# Mutating an antibody Fv against a Bacillota cupin

The target was a cupin from Bacillota, or possibly one domain of it.

Target sequence: MSIEPEVTIARKKDGLRLTSSNDVFVVEPLFQTHGSMEFYRGYIQPLGQYFSEAHQHGVIEYVTVMAGRLTVEVDGNTYHLDEHDSIRFRADRSHKYVNPSETLTILHFVISYNNR

Starting Fv, numbered sequentially along each chain: VH: DVQLQESGPSLVKPSQTLSLTCSVTGDSITSDFWSWIRKFPGNRLEYMGYVTYTGSAAYNPSLKSRISITRDTSKNQYYLDLNSVTTEDTATYYCANWNFDYWGQGTLVTVSA VL: DIVLTQSPATLSVTPGNSVSLSCRASQSVYSAVHWYQQKSHESPRLLIKYASSRVSGIPSRFSGSGSGTDFTLSINSVETEDFGMYFCQQDLSNPYTFGGGTKLEIK

Every structure and effect reported here was computed rather than measured.

## The heavy-chain loops and the target's P100

The first change was heavy F33->Y, and the predicted hold on the target became far looser. F33, in CDR-H1, had rested against the target's T71, V98 and P100. The mutant could not be placed reliably, but this largely nonpolar patch may have had no room or partner for a hydroxyl.

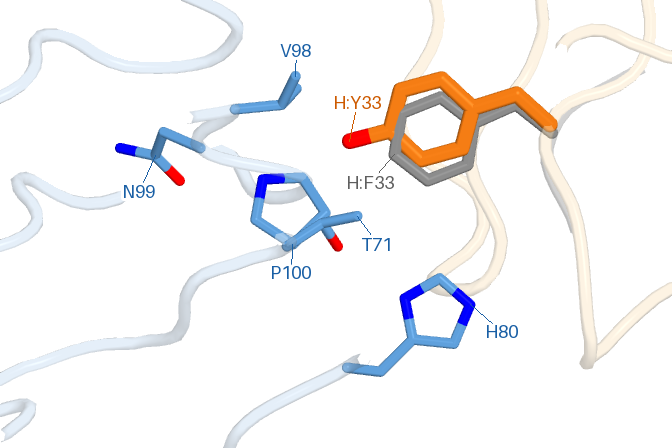
Heavy F33->Y laid onto the earlier pose near target T71, V98 and P100, with the old side chain gray, the new one orange and target residues blue. Dashes in these pictures mark polar contacts in a single prediction; the text follows the consensus of the predictions, so the two can differ.

The modelled grip of heavy F33->V + Y53->R + S56->M was far weaker than before. In CDR-H2, Y53 had lain against target H80 and P100, and S56 against L47, S101 and E102. Removing two aromatic rings may have cost too much packing, though no dependable pose emerged to show it.

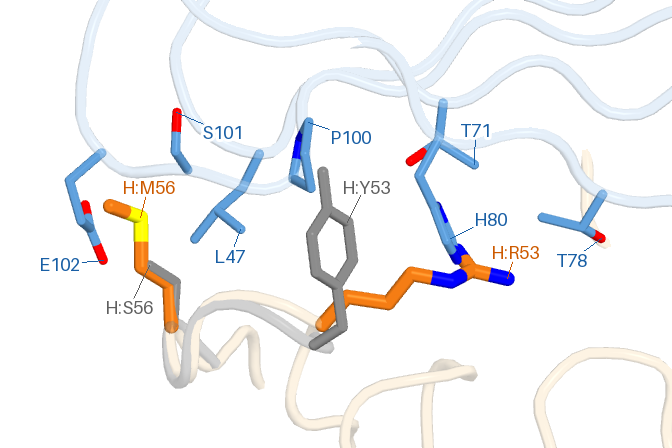
Heavy Y53->R + S56->M laid onto the earlier pose near target L47, H80 and P100.

## The light chain and the target's F51

Light S31->G looked like a step backward in the prediction. This CDR-L1 serine had only grazed target F51, E53 and S94, and glycine no longer reached S94. In CDR-H3, heavy W98 lost target K96, and heavy N99 switched its hydrogen bond from E73 to T78. Glycine's flexibility may have let the interface shift.

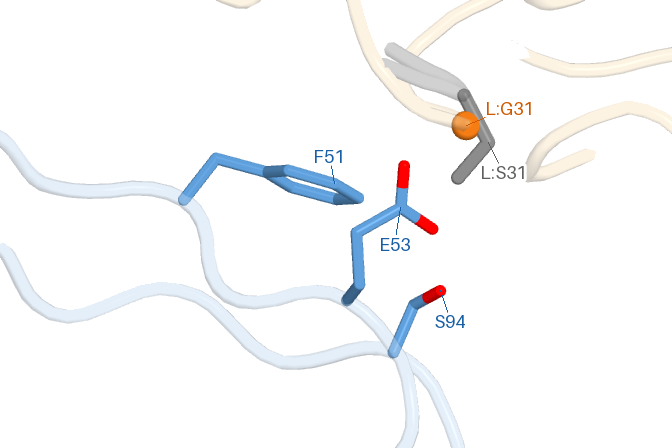
Light S31->G beside target F51, E53 and S94.

Heavy Y50->T + Y53->N + W98->L + light Y50->H was predicted to be a much weaker binder than the working design. Heavy W98 had covered target K96 and V98, while light Y50, in CDR-L2, had met F51 and hydrogen-bonded to E73. Four large aromatics shrank at once and the pose became uncertain, so no one mutation could be blamed.

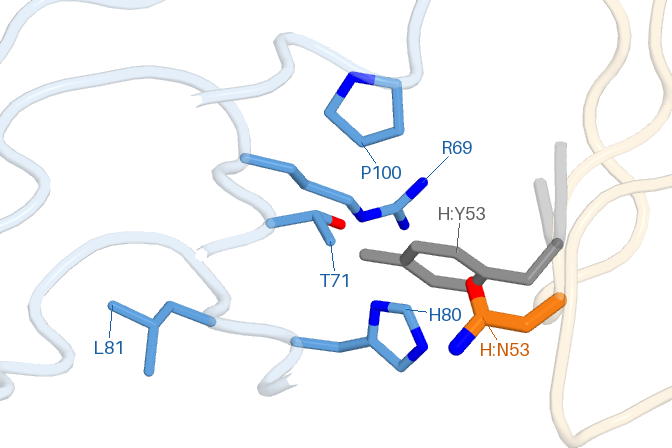
Heavy Y53->N near target R69, H80 and P100.

Heavy A58->K + light A32->V + L92->W greatly weakened predicted binding. Light A32 and L92 had both pressed on target F51, and heavy A58 had brushed L47. All three grew, so crowding was plausible, but there was no trustworthy pose to check.

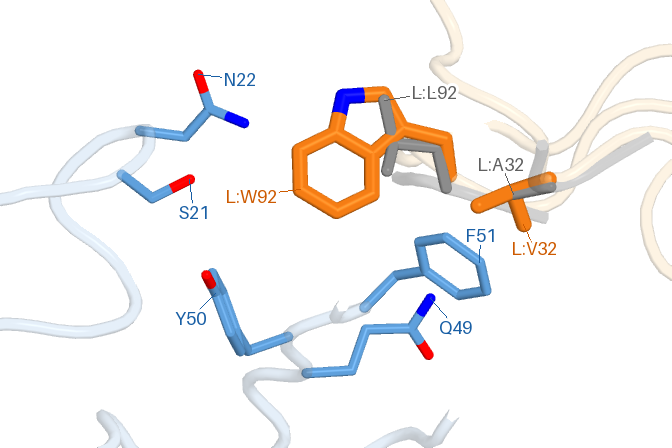
Light L92->W + A32->V laid onto the earlier pose near target Q49, Y50 and F51.

## CDR-H2 and CDR-H3

With heavy S56->L, the computed hold was tighter. Leucine met the same target residues as serine, L47, S101 and E102, perhaps offering L47 more nonpolar surface. Heavy F33 also reached target H80 and light K49 formed a salt bridge with E73, although heavy T54 lost its packing on P100. This mutant became the working design.

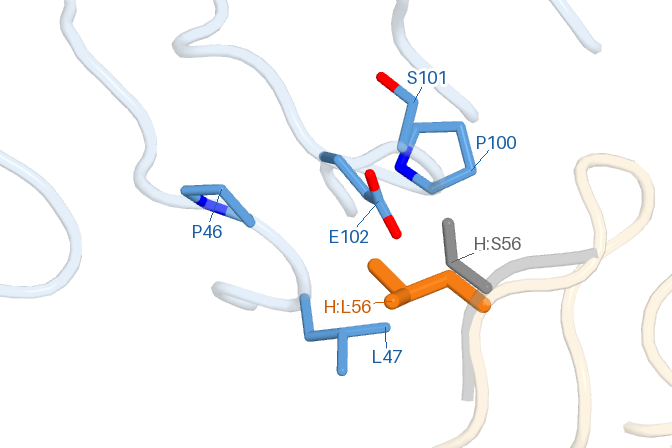
Heavy S56->L beside target L47, S101 and E102.

The predicted grip of heavy N99->S + D101->S + light L92->I was about the same as before. Heavy position 99 gave up a hydrogen bond to target T78, and position 101 its faint contact with G76, while light I92 still lay against F51. The lost contacts seemed dispensable, and the working design stayed unchanged.

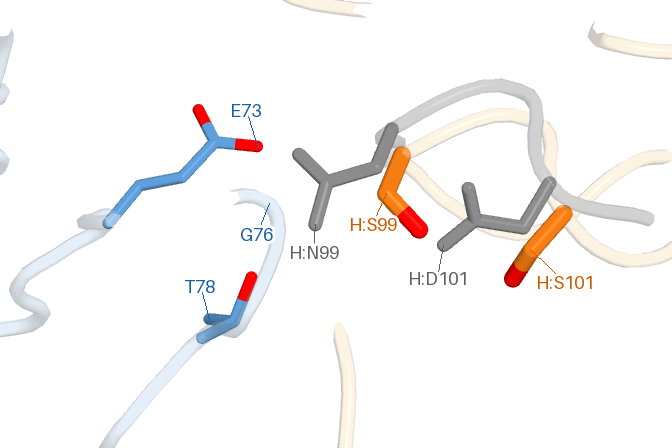
Heavy N99->S + D101->S near target E73, G76 and T78.

Heavy Y50->R looked like a large step backward in the model. In the working design, this CDR-H2 tyrosine hydrogen-bonded to target Q49. The mutant had no convincing pose, possibly because a flexible, charged side chain sat poorly where the ring had been.

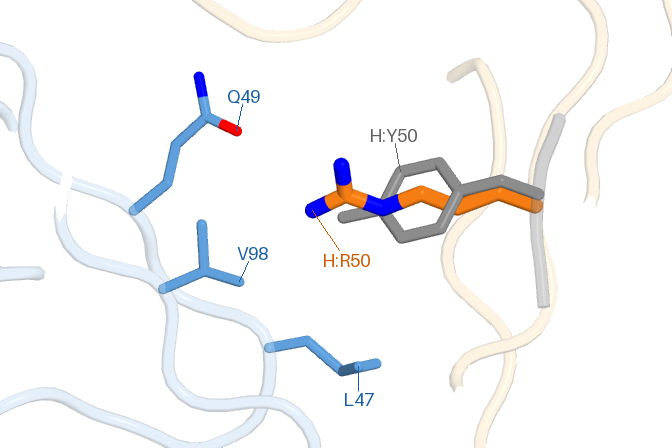
Heavy Y50->R near target L47, Q49 and V98.

## Around the target's E53 and H80

Heavy N99->T + light Y30->K was expected to bind more strongly than the working design. Light K30 kept tyrosine's contacts with target F51 and E53 and added a hydrogen bond to the F51 backbone. Its positive charge may have suited the acidic E53, though no salt bridge appeared. Heavy T99 only skimmed E73 and T78, light S31 lost a hydrogen bond to E53, and light D91 no longer sat near the like-charged E73. Both mutations were kept, with the credit undivided.

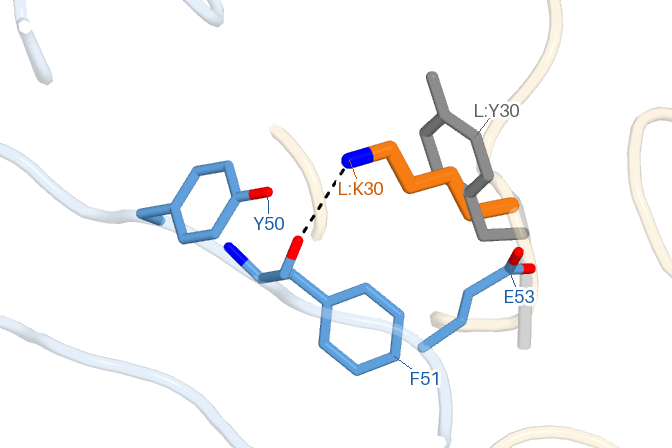
Light Y30->K beside target Y50, F51 and E53.

Heavy Y53->F weakened predicted binding. Phenylalanine lay against target H80 and P100 just as tyrosine had, so the contacts did not explain the loss. The missing hydroxyl hinted that this position preferred some polarity.

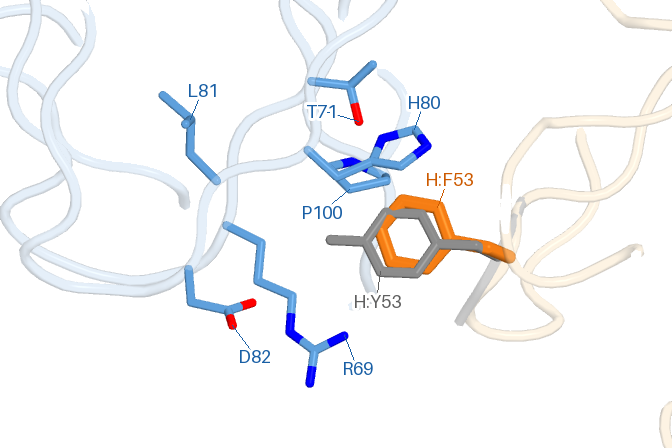
Heavy Y53->F near target R69, H80 and P100.

Next came heavy F33->I + T99->N + light A32->S, and the modelled hold was far looser. No reliable pose was found. Heavy N99 had been tolerated earlier, which cast suspicion on losing the ring over target T71, H80, V98 and P100, or on placing a polar serine against F51.

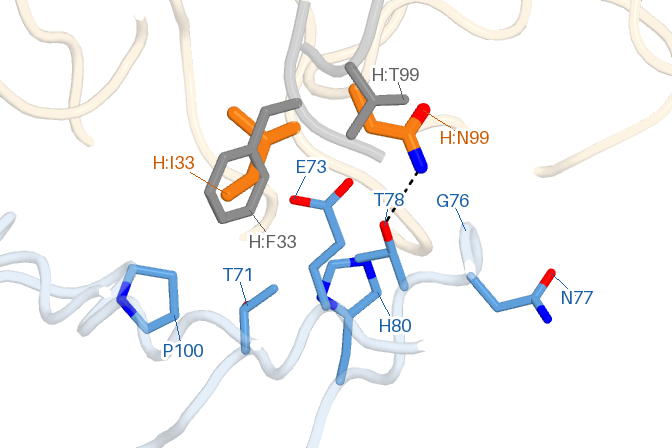
Heavy F33->I + T99->N near target T71, E73, T78 and P100.

The computed grip of heavy Y53->L + light K30->N was looser than before. Heavy L53 still touched target H80 and P100 but offered no polar group. Light N30 lost the hydrogen bond to the F51 backbone, and light D91 again approached E73. Either mutation could have been responsible.

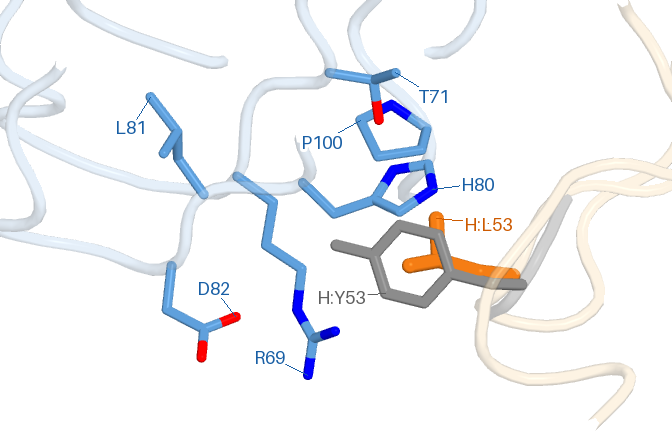
Heavy Y53->L near target R69, H80 and P100.

## The heavy chain from the target's G76 to P100

Heavy D101->Q looked like a wash in the prediction and was not kept. Aspartate had made no lasting contact, whereas glutamine hydrogen-bonded to the backbone of target G76. Such a peripheral bond may have been worth little more than one to water.

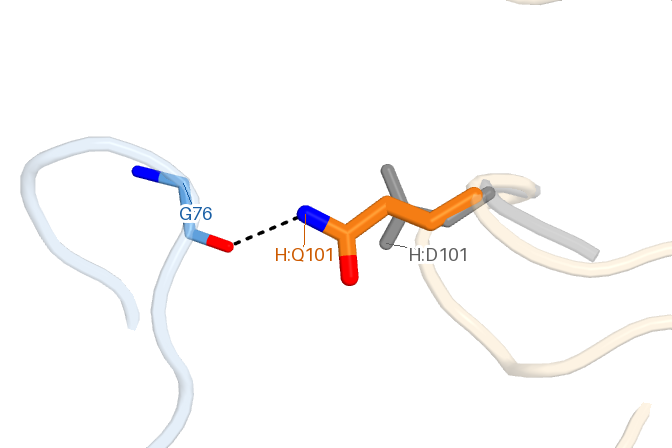
Heavy D101->Q beside target G76.

Heavy Y53->N + L56->A + D101->Q was predicted to be a stronger binder, and all three mutations entered the working design. N53 left target P100 but hydrogen-bonded to H80, consistent with a preference for polarity there. A56 let go of L47, so that contact was evidently not essential. Heavy T54 regained its packing on P100, and W98 gained contact with E73 and a hydrogen bond to T78. Q101 had no steady contact and had been neutral alone, pointing to the CDR-H2 pair. Y53->N had also appeared in an earlier, much weaker mutant, where its companions probably did the damage.

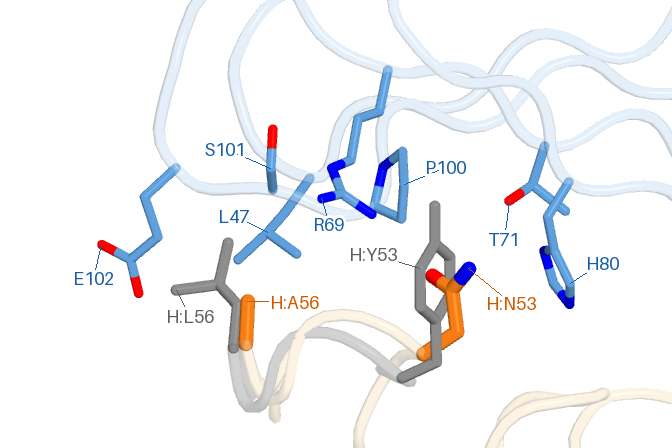
Heavy L56->A + Y53->N near target L47, H80, P100 and E102.

## The target's Q49 and F51 and the surrounding loops

Heavy N53->H + light A32->F + Y50->I + L92->H sharply weakened predicted binding. Heavy H53 regained target P100 but lost the hydrogen bond to H80. Light F32 spread over F51, S52 and E53, while light I50 lost both F51 and the bond to E73. Light K30 also left F51, and H92 scarcely reached it. The new ring at light 32 may have displaced its neighbors.

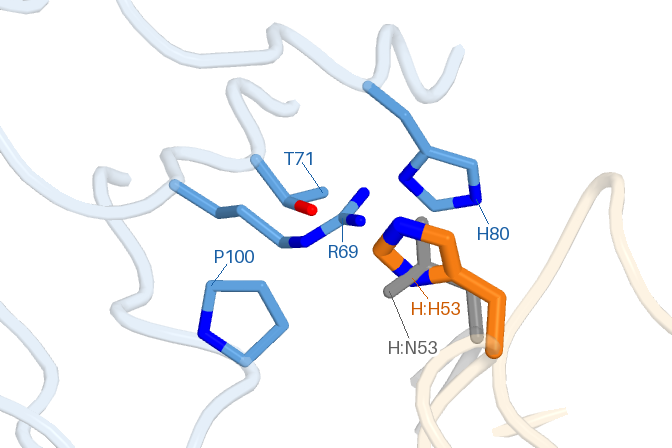
Heavy N53->H near target R69, H80 and P100.

Under heavy T54->I + A58->L + light S31->N + L92->G, the predicted hold was tighter. Heavy I54 gave up a hydrogen bond to the target's P100 backbone but extended its packing from R69 and P100 to S101, while L58 only grazed L47. Light N31 added a hydrogen bond to S94. In CDR-L3, G92 traded contact with F51 for a backbone hydrogen bond to Q49. Light D91 and N94 also bonded to Q49, and light Y96 to K96. Removing the leucine may have let this loop settle closer, though no mutation was isolated. All four were carried forward.

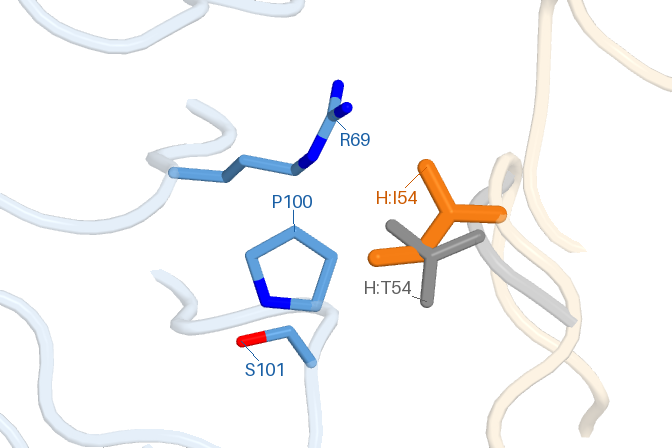
Heavy T54->I beside target R69, P100 and S101.

The modelled grip of heavy S31->T + W98->F + light Y50->I + S93->G was looser than before. Heavy T31 kept the backbone hydrogen bond to target H80, but F98 retained only V98, losing E73, K96 and T78, whose hydrogen bond had needed tryptophan's ring NH. Light I50 could not bond to E73. Light G93 made no steady contact, and light D91 and N94 lost their bonds to Q49. These losses probably outweighed a new bond from heavy Y50 to Q49.

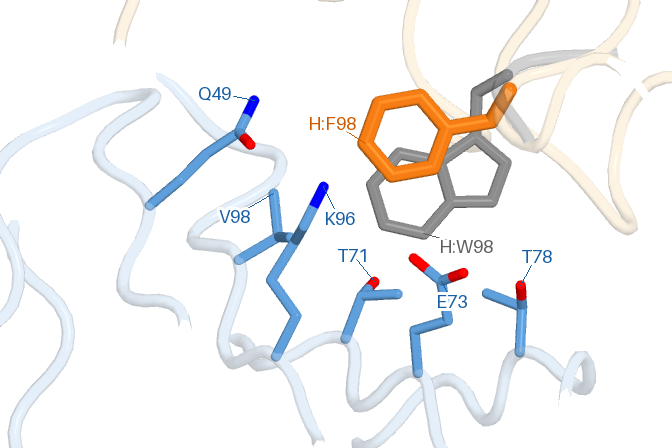
Heavy W98->F near target E73, T78, K96 and V98.

## What the predictions favor

The best design carried heavy Y53->N + T54->I + S56->A + A58->L + N99->T + D101->Q and light Y30->K + S31->N + L92->G. It was predicted to bind far better than the starting Fv, with a confidently modelled interface.

Final sequence: VH: DVQLQESGPSLVKPSQTLSLTCSVTGDSITSDFWSWIRKFPGNRLEYMGYVTNIGAALYNPSLKSRISITRDTSKNQYYLDLNSVTTEDTATYYCANWTFQYWGQGTLVTVSA VL: DIVLTQSPATLSVTPGNSVSLSCRASQSVKNAVHWYQQKSHESPRLLIKYASSRVSGIPSRFSGSGSGTDFTLSINSVETEDFGMYFCQQDGSNPYTFGGGTKLEIK

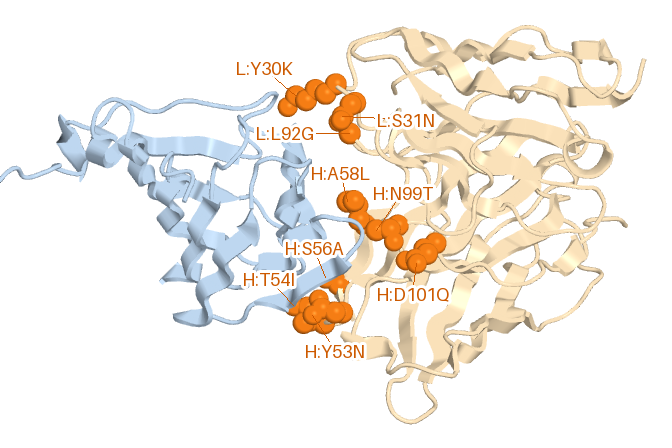
The final complex, with the target pale blue, the binder pale orange and side chains that differ from the start as orange spheres.

The predictions favored aromatic anchors on the target's strands: phenylalanine at heavy 33 over T71, H80, V98 and P100, tryptophan at heavy 98 across E73, T78, K96 and V98, and tyrosine at light 50 against F51 and E73. Every mutant that replaced one of these, or heavy Y50, fared worse, although only heavy F33 and Y50 were tested alone.

Around those anchors, the models favored well-placed polar groups: asparagine at heavy 53 for target H80, lysine at light 30 for the F51 backbone, and asparagine at light 31 for S94. CDR-L3 did best with glycine at 92, a web of hydrogen bonds to Q49 and the salt bridge from light D91 to K96. Isoleucine at heavy 54 and alanine at heavy 56 suited the target's P100 loop. Most of these preferences came from combined mutations, while heavy 99 and 101 seemed tolerant.

The predictions argued against a hydroxyl on heavy F33, arginine at heavy 50, purely nonpolar side chains at heavy 53, glycine at light 31 and, less certainly, anything larger than alanine at light 32.